Researcher: How does a binder cover exposed hydrophobic side chains while accommodating the acidic groups around them? That is the problem at this site on a putative zinc- or iron-chelating domain-containing protein from Desulfoluna.

The target sequence is: MSRPRPLIKIENPEWAHRIKHLFDKMDRSYDAASAGSGFTCTGCEDNCCLSLFYHHTLMELFYLKEGLATLPEEALATITFRAQEAAPLLHRRANGETDEKVPCPLMEEGKCMLYDHRPMVCRLHGVAHILERPDGSVIDGPGCARFEQASPESQPLNRTPLYREMAILEKGLREETGFADRLKLTIAEMILL

The starting minibinder, of 63 residues, is: MRYSNYSKKEKNKILLIYLRIMLKNGIPYIKTEDDLRKAIADSGYKVTDEKIELILIIYRLFR

Here is the predicted structure of the unmutated complex.
Amino acid sequence: MSRPRPLIKIENPEWAHRIKHLFDKMDRSYDAASAGSGFTCTGCEDNCCLSLFYHHTLMELFYLKEGLATLPEEALATITFRAQEAAPLLHRRANGETDEKVPCPLMEEGKCMLYDHRPMVCRLHGVAHILERPDGSVIDGPGCARFEQASPESQPLNRTPLYREMAILEKGLREETGFADRLKLTIAEMILL
Amino acid sequence: MRYSNYSKKEKNKILLIYLRIMLKNGIPYIKTEDDLRKAIADSGYKVTDEKIELILIIYRLFR
Repeated sequence: MSRPRPLIKIENPEWAHRIKHLFDKMDRSYDAASAGSGFTCTGCEDNCCLSLFYHHTLMELFYLKEGLATLPEEALATITFRAQEAAPLLHRRANGETDEKVPCPLMEEGKCMLYDHRPMVCRLHGVAHILERPDGSVIDGPGCARFEQASPESQPLNRTPLYREMAILEKGLREETGFADRLKLTIAEMILL
Repeated sequence: MRYSNYSKKEKNKILLIYLRIMLKNGIPYIKTEDDLRKAIADSGYKVTDEKIELILIIYRLFR
């Protein structure tokens, strides 16, 4: 029997619809870039869920919490325990105190237990990409090692319009809630909030 | 009255207090409702017993 959905932060169906629409767009953009390059991520022992990623939006936090509320109690307890173990280790890794890889608490047998509620970097990671930040600076990357090997001349996925749409949603949600603090959260920390 | 009877603005205010308490205390160190009660008491926020119970409801809904 599932736990009740969180009623506090995504009670307004407009927000839930808008974030799902944007995330569907991100997934389609990834799929197009992956298909056009001949790359298929089938999982590996050194998968992207071992990467240290930060998430910065209240929107991603609330959507992940909505997903967690759909899990059976036993699964949520397991994920919570993993998050409690992972969060301090990830803090030490971020500080350069260790280079030990820490599995994402949502990873189960190489797969994400909340796939549909993943934050945006989890949807877009792996393929070559480009992002123009608001100050005009450009960040690019070749993708993961397997993508780079398989598709060395691929066109990069342009993250800029997707990130701009997320910024618009985030601004609206922060205005509605009054939340103004900076967020820089691992998945483990988002689970534990 | 219960959490569902509060206005959206009041619910958002309580949520904001919850998020700030959790972020300030180091998220992995709030593991139980008793941990959260202690963090609320130490926070400097003037919260009534009713508001404490509302914060605990949010904690349970998020977990």

Modeller: All the structures and binding effects here are computed, not measured. Each variant is built on the baseline, the best design so far, and compared with it.

Researcher: What do the binder mutations L16F, Y18N, M22R and L23F do?

Modeller: Predicted binding is far weaker. In the baseline, these first-helix residues cover target F179, L183 and L193, and Y18 hydrogen-bonds to the target's L193 backbone. The variant has no reliable pose. Polar groups may suit this greasy patch poorly, but no mutation is isolated.

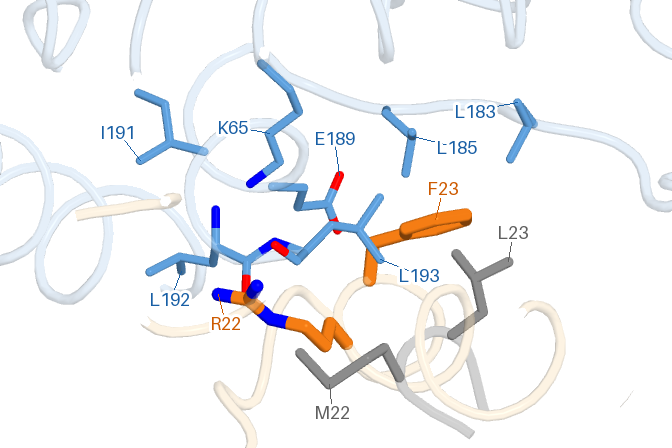
L23F and M22R are overlaid on the earlier pose near target L183 and L193, with old side chains gray, new ones orange and target residues blue. Here and below, any dashes link polar atoms that lie close in one sampled model; the text goes by what most predictions agree on, which may be fewer bonds.

Researcher: And I27V, in the binder's loop?

Modeller: It is level with the baseline in silico and is not kept. Valine, one carbon smaller, touches target E189, L192 and L193 just as isoleucine does.

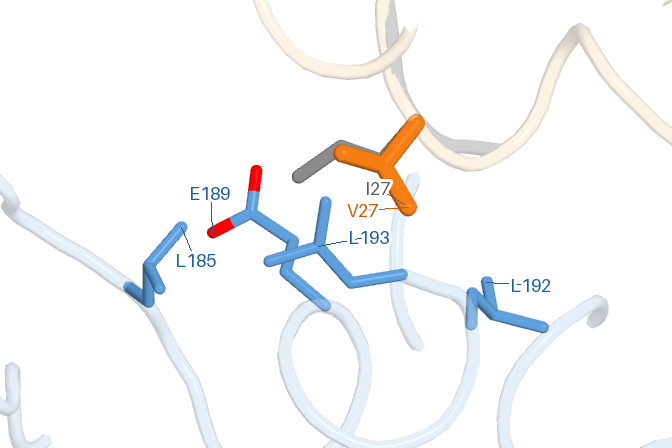
I27V is shown with target E189, L192 and L193.

Researcher: What about K11A, L16I, L19E and L23M?

Modeller: That variant is far inferior by the score. The baseline's K11 pairs with target E11, and all three leucines meet target F179. The variant cannot be placed with confidence; burying a glutamate beside that ring is one plausible cost.

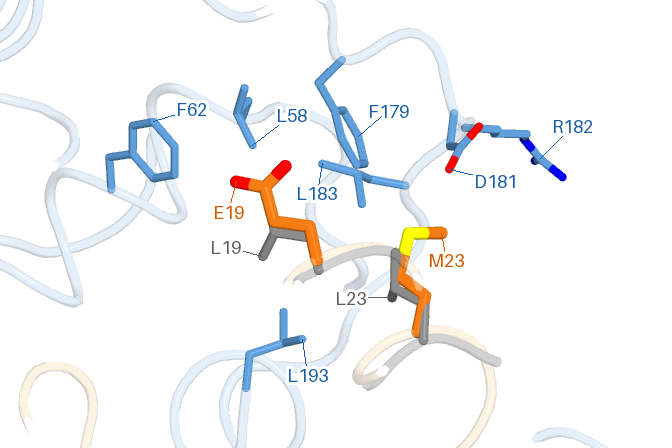
L19E and L23M are overlaid on the earlier pose near target F179 and L183.

Researcher: L16V alone?

Modeller: It is predicted to bind far more tightly and becomes the baseline. Leucine rests on target F179, whereas valine meets both G178 and F179, although binder L15 loses target I8. A compact side chain may let the helix settle closer to this target loop.

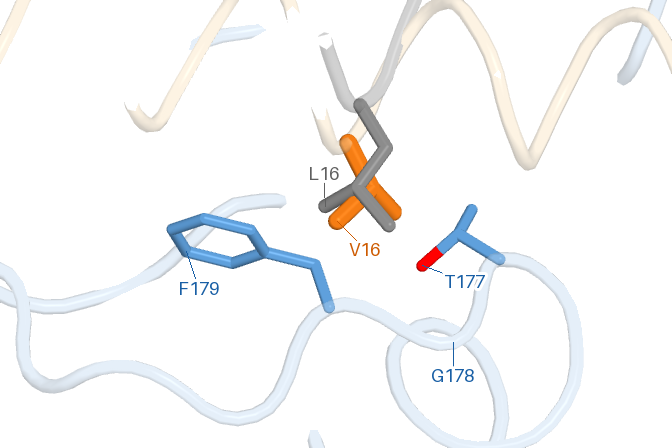
L16V is shown with target T177, G178 and F179.

Researcher: How do Y3F, K8A, K24D and L61Y fare?

Modeller: They underperform in silico. Binder F3 gains target L7, Y61 adds target P4, and position 24 stays out of contact. Alanine, however, removes K8's salt bridge to target E176, which may outweigh the added packing.

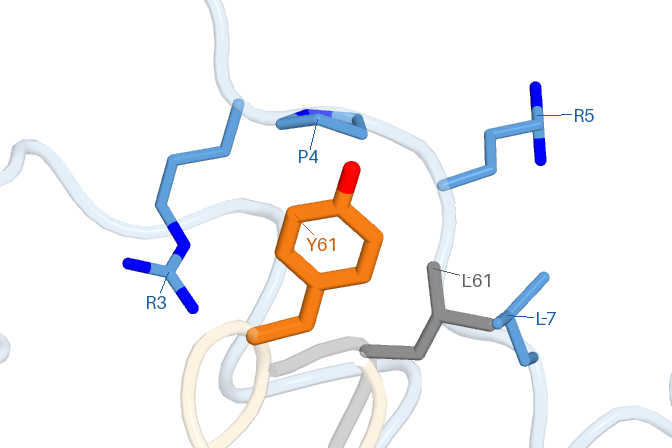
L61Y is shown with target P4 and L7.

Researcher: K11H with V16T?

Modeller: Predicted binding is much weaker. Histidine touches target L7 but gives up the salt bridge to target E11. Threonine keeps target F179 and trades packing on G178 for a hydrogen bond to the T177 backbone. The lost charge pair, the cost of desolvating a hydroxyl, or both could be responsible.

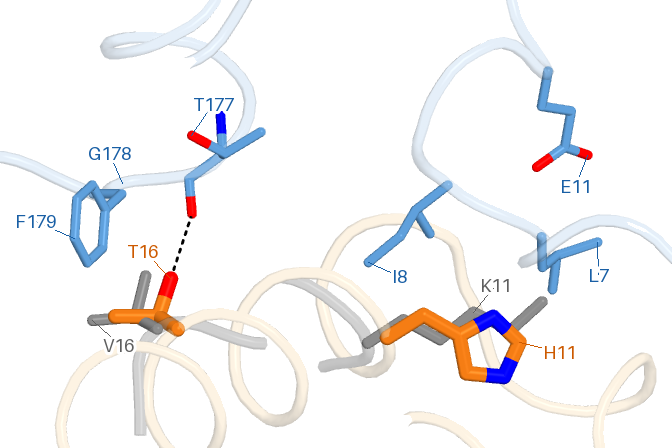
V16T and K11H are shown with target L7, E11, T177 and F179.

Researcher: And V16Y with R20N?

Modeller: This pair underperforms heavily in silico. Tyrosine retains target F179 but loses G178, while asparagine replaces arginine's salt bridge to target D181 with a hydrogen bond. Extra bulk and lost charge are both plausible causes.

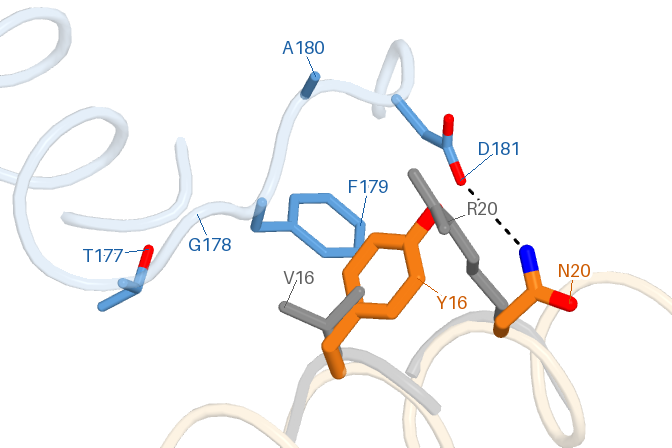
V16Y and R20N are shown with target G178, F179 and D181.

Researcher: What happens with S4E and F62M?

Modeller: The variant is superior by the score, and both mutations carry forward. Position 4 has no stable contact before or after. In the third helix, methionine keeps the backbone hydrogen bond to target K65 and packing against K65 and L193, but loses the target's own F62. These contacts do not explain the gain.

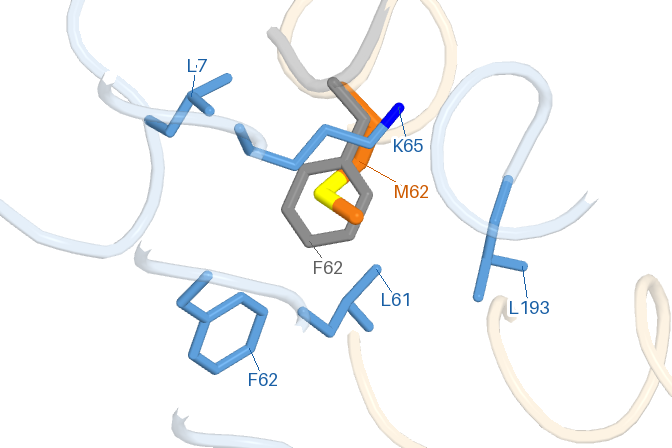
Binder F62M is shown with target F62, K65 and L193.

Researcher: I27R?

Modeller: It is predicted to bind far more weakly. Arginine forms a salt bridge with target E189 and a hydrogen bond to the target's K184 backbone, but leaves L192 and L193. Binder L23 also shifts from target F179 and L183 to L193. The new polar bonds apparently cannot replace the loop's hydrophobic packing.

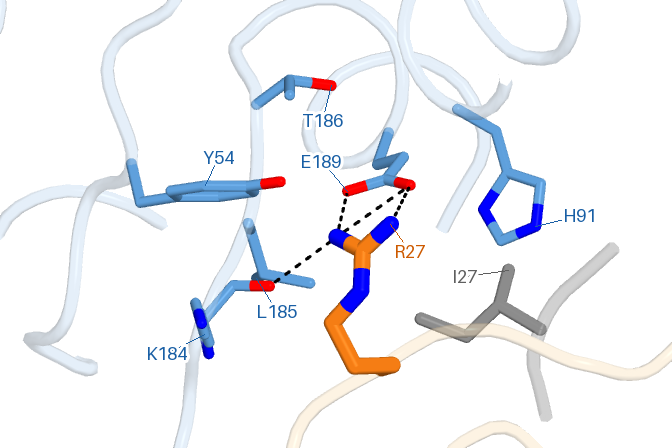
I27R is shown near target K184 and E189, with the old binder overlaid on the new pose.

Researcher: Y18M together with I27E?

Modeller: They are far inferior by the score. Both original residues lie against target L193, and the variant has no dependable pose. Glutamate could be repelled by target E189, though losing the tyrosine ring may also matter.

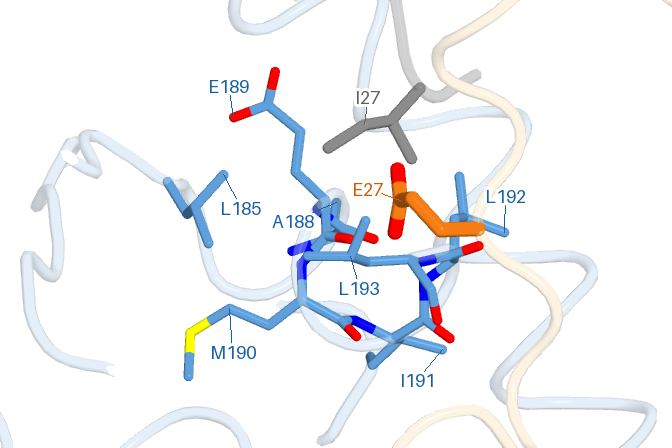
I27E is overlaid on the earlier pose near target E189, L192 and L193.

Researcher: What about I14M, I27P, P28E and K31R?

Modeller: This variant outperforms the baseline in silico and replaces it. Proline preserves isoleucine's contacts with target E189, L192 and L193. Binder E28 still meets target A87 and adds a hydrogen bond to H91, despite lying near the like-charged E189. Position 14 stays off the target, and position 31 only grazes target Q84. Binder L23 again moves to target L193, so that shift need not be harmful. The new hydrogen bond may help, but the credit belongs to the group.

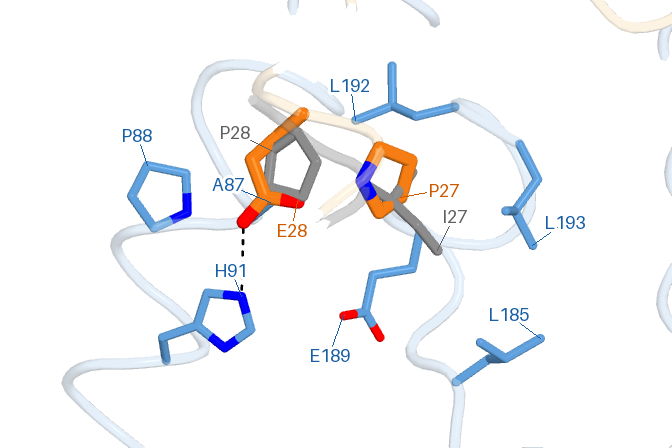
I27P and P28E are shown with target A87, H91, E189 and L192.

Researcher: And Y3W, R20K, P27V and E28K?

Modeller: Predicted binding is weaker. Position 3 loses its faint contacts, K20 keeps the salt bridge to target D181, and valine keeps proline's partners. K28 touches target A87 and P88 but lacks the hydrogen bond to H91, a possible cause that this variant does not isolate.

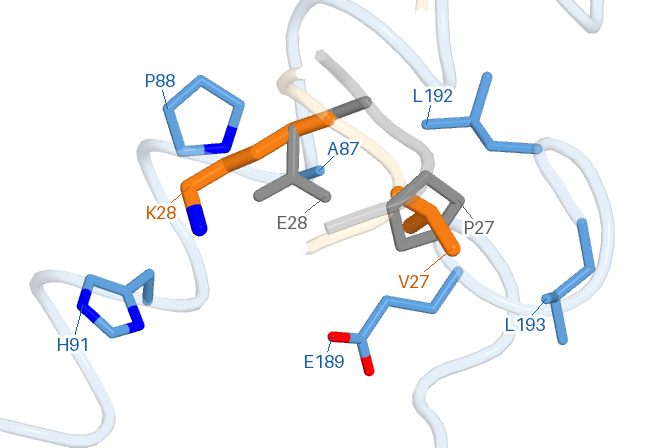
P27V and E28K are shown with target A87, P88, H91 and L192.

Researcher: R31S?

Modeller: The two designs are about equal by the score, so arginine stays. Either side chain only brushes target Q84, suggesting that this position contributes little.

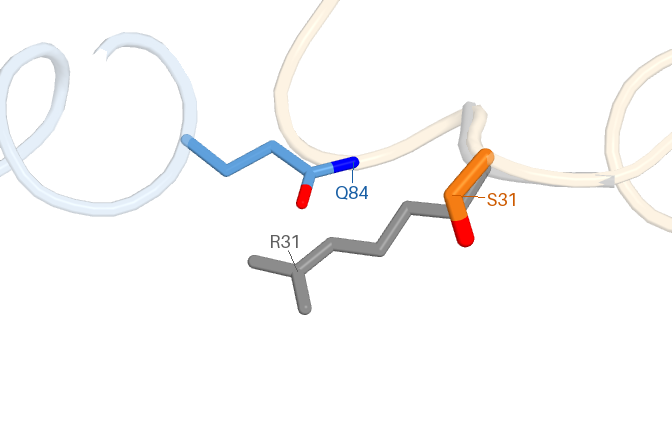
R31S is shown with target Q84.

Researcher: What does R20K do by itself?

Modeller: Predicted binding is essentially unchanged, and the baseline stands. Lysine loses arginine's packing on target D181 but preserves the salt bridge. Positive charge seems sufficient, which points toward the other mutations in the earlier variant containing R20K.

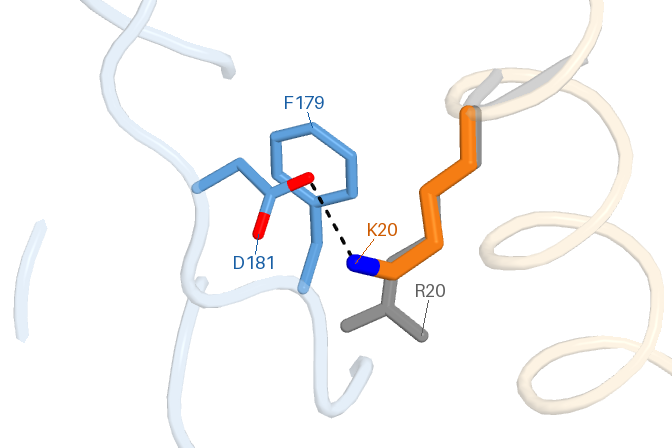
R20K is shown with target F179 and D181.

Researcher: How about K8R, K11G, N12V and L23K?

Modeller: The variant underperforms by a wide margin in silico. The original residues engage target E176, E11, T177 and L193, and no trustworthy pose emerges for their replacements. Glycine cannot form a salt bridge and may loosen the helix, valine lacks asparagine's hydrogen-bonding amide, and K23 brings charge to a nonpolar patch. Any of these could contribute.

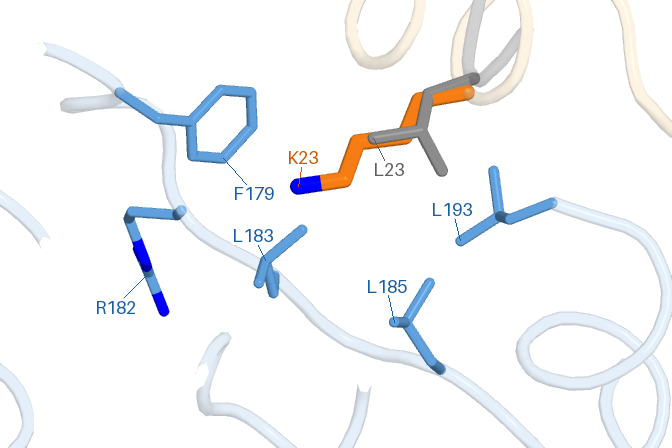
L23K is overlaid on the earlier pose near target F179, L183 and L193.

Researcher: And K11R?

Modeller: It performs on a par with the baseline in silico, and lysine stays. Both form a salt bridge with target E11, so charge appears to matter more than shape.

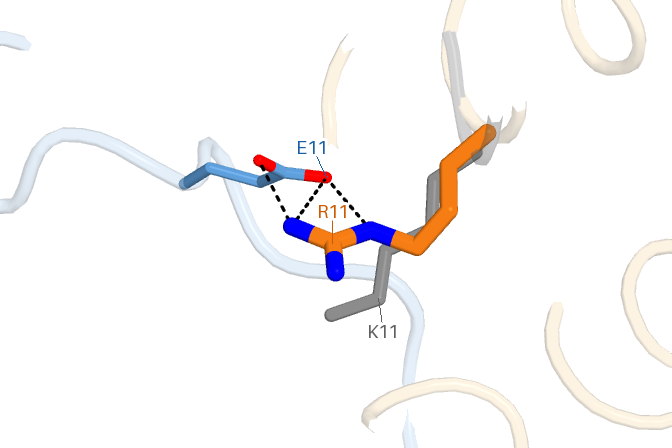
K11R is shown with target E11.

Researcher: Which design is best overall?

Modeller: The one carrying S4E, I14M, L16V, I27P, P28E, K31R and F62M. Its predicted binding is far stronger than the starting design's, and its interface is modelled with confidence.

Its sequence is: MRYENYSKKEKNKMLVIYLRIMLKNGPEYIRTEDDLRKAIADSGYKVTDEKIELILIIYRLMR

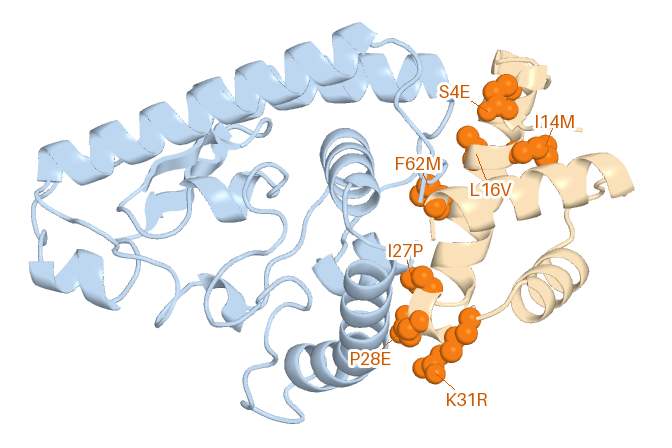
The whole complex is shown with the target pale blue, the binder pale orange and side chains that differ from the start as orange spheres.

Researcher: So what does this target want from a binder?

Modeller: The predictions favor a hydrophobic helix face with charged partners around it. Binder L15, V16, Y18, L19, M22 and L23 cover target F62, F179 and L193, with small, nonpolar valine preferred at 16. Binder K8, K11 and R20 pair with target E176, E11 and D181, and either lysine or arginine serves at 11 and 20. Binder N12 hydrogen-bonds to the target's E176 backbone.

In the binder's loop, they favor isoleucine, valine or proline at 27 and possibly, at 28, a hydrogen-bond partner for target H91. Nonpolar I58, L61 and M62 on the third helix cover target I8.

They argue against charge at 27, even when it offers a salt bridge. Less certainly, because those mutations come in groups, they also disfavor aromatic or polar residues at 16, charge at 19, 22 or 23, and removing the positive side chains that meet the target's acidic rim.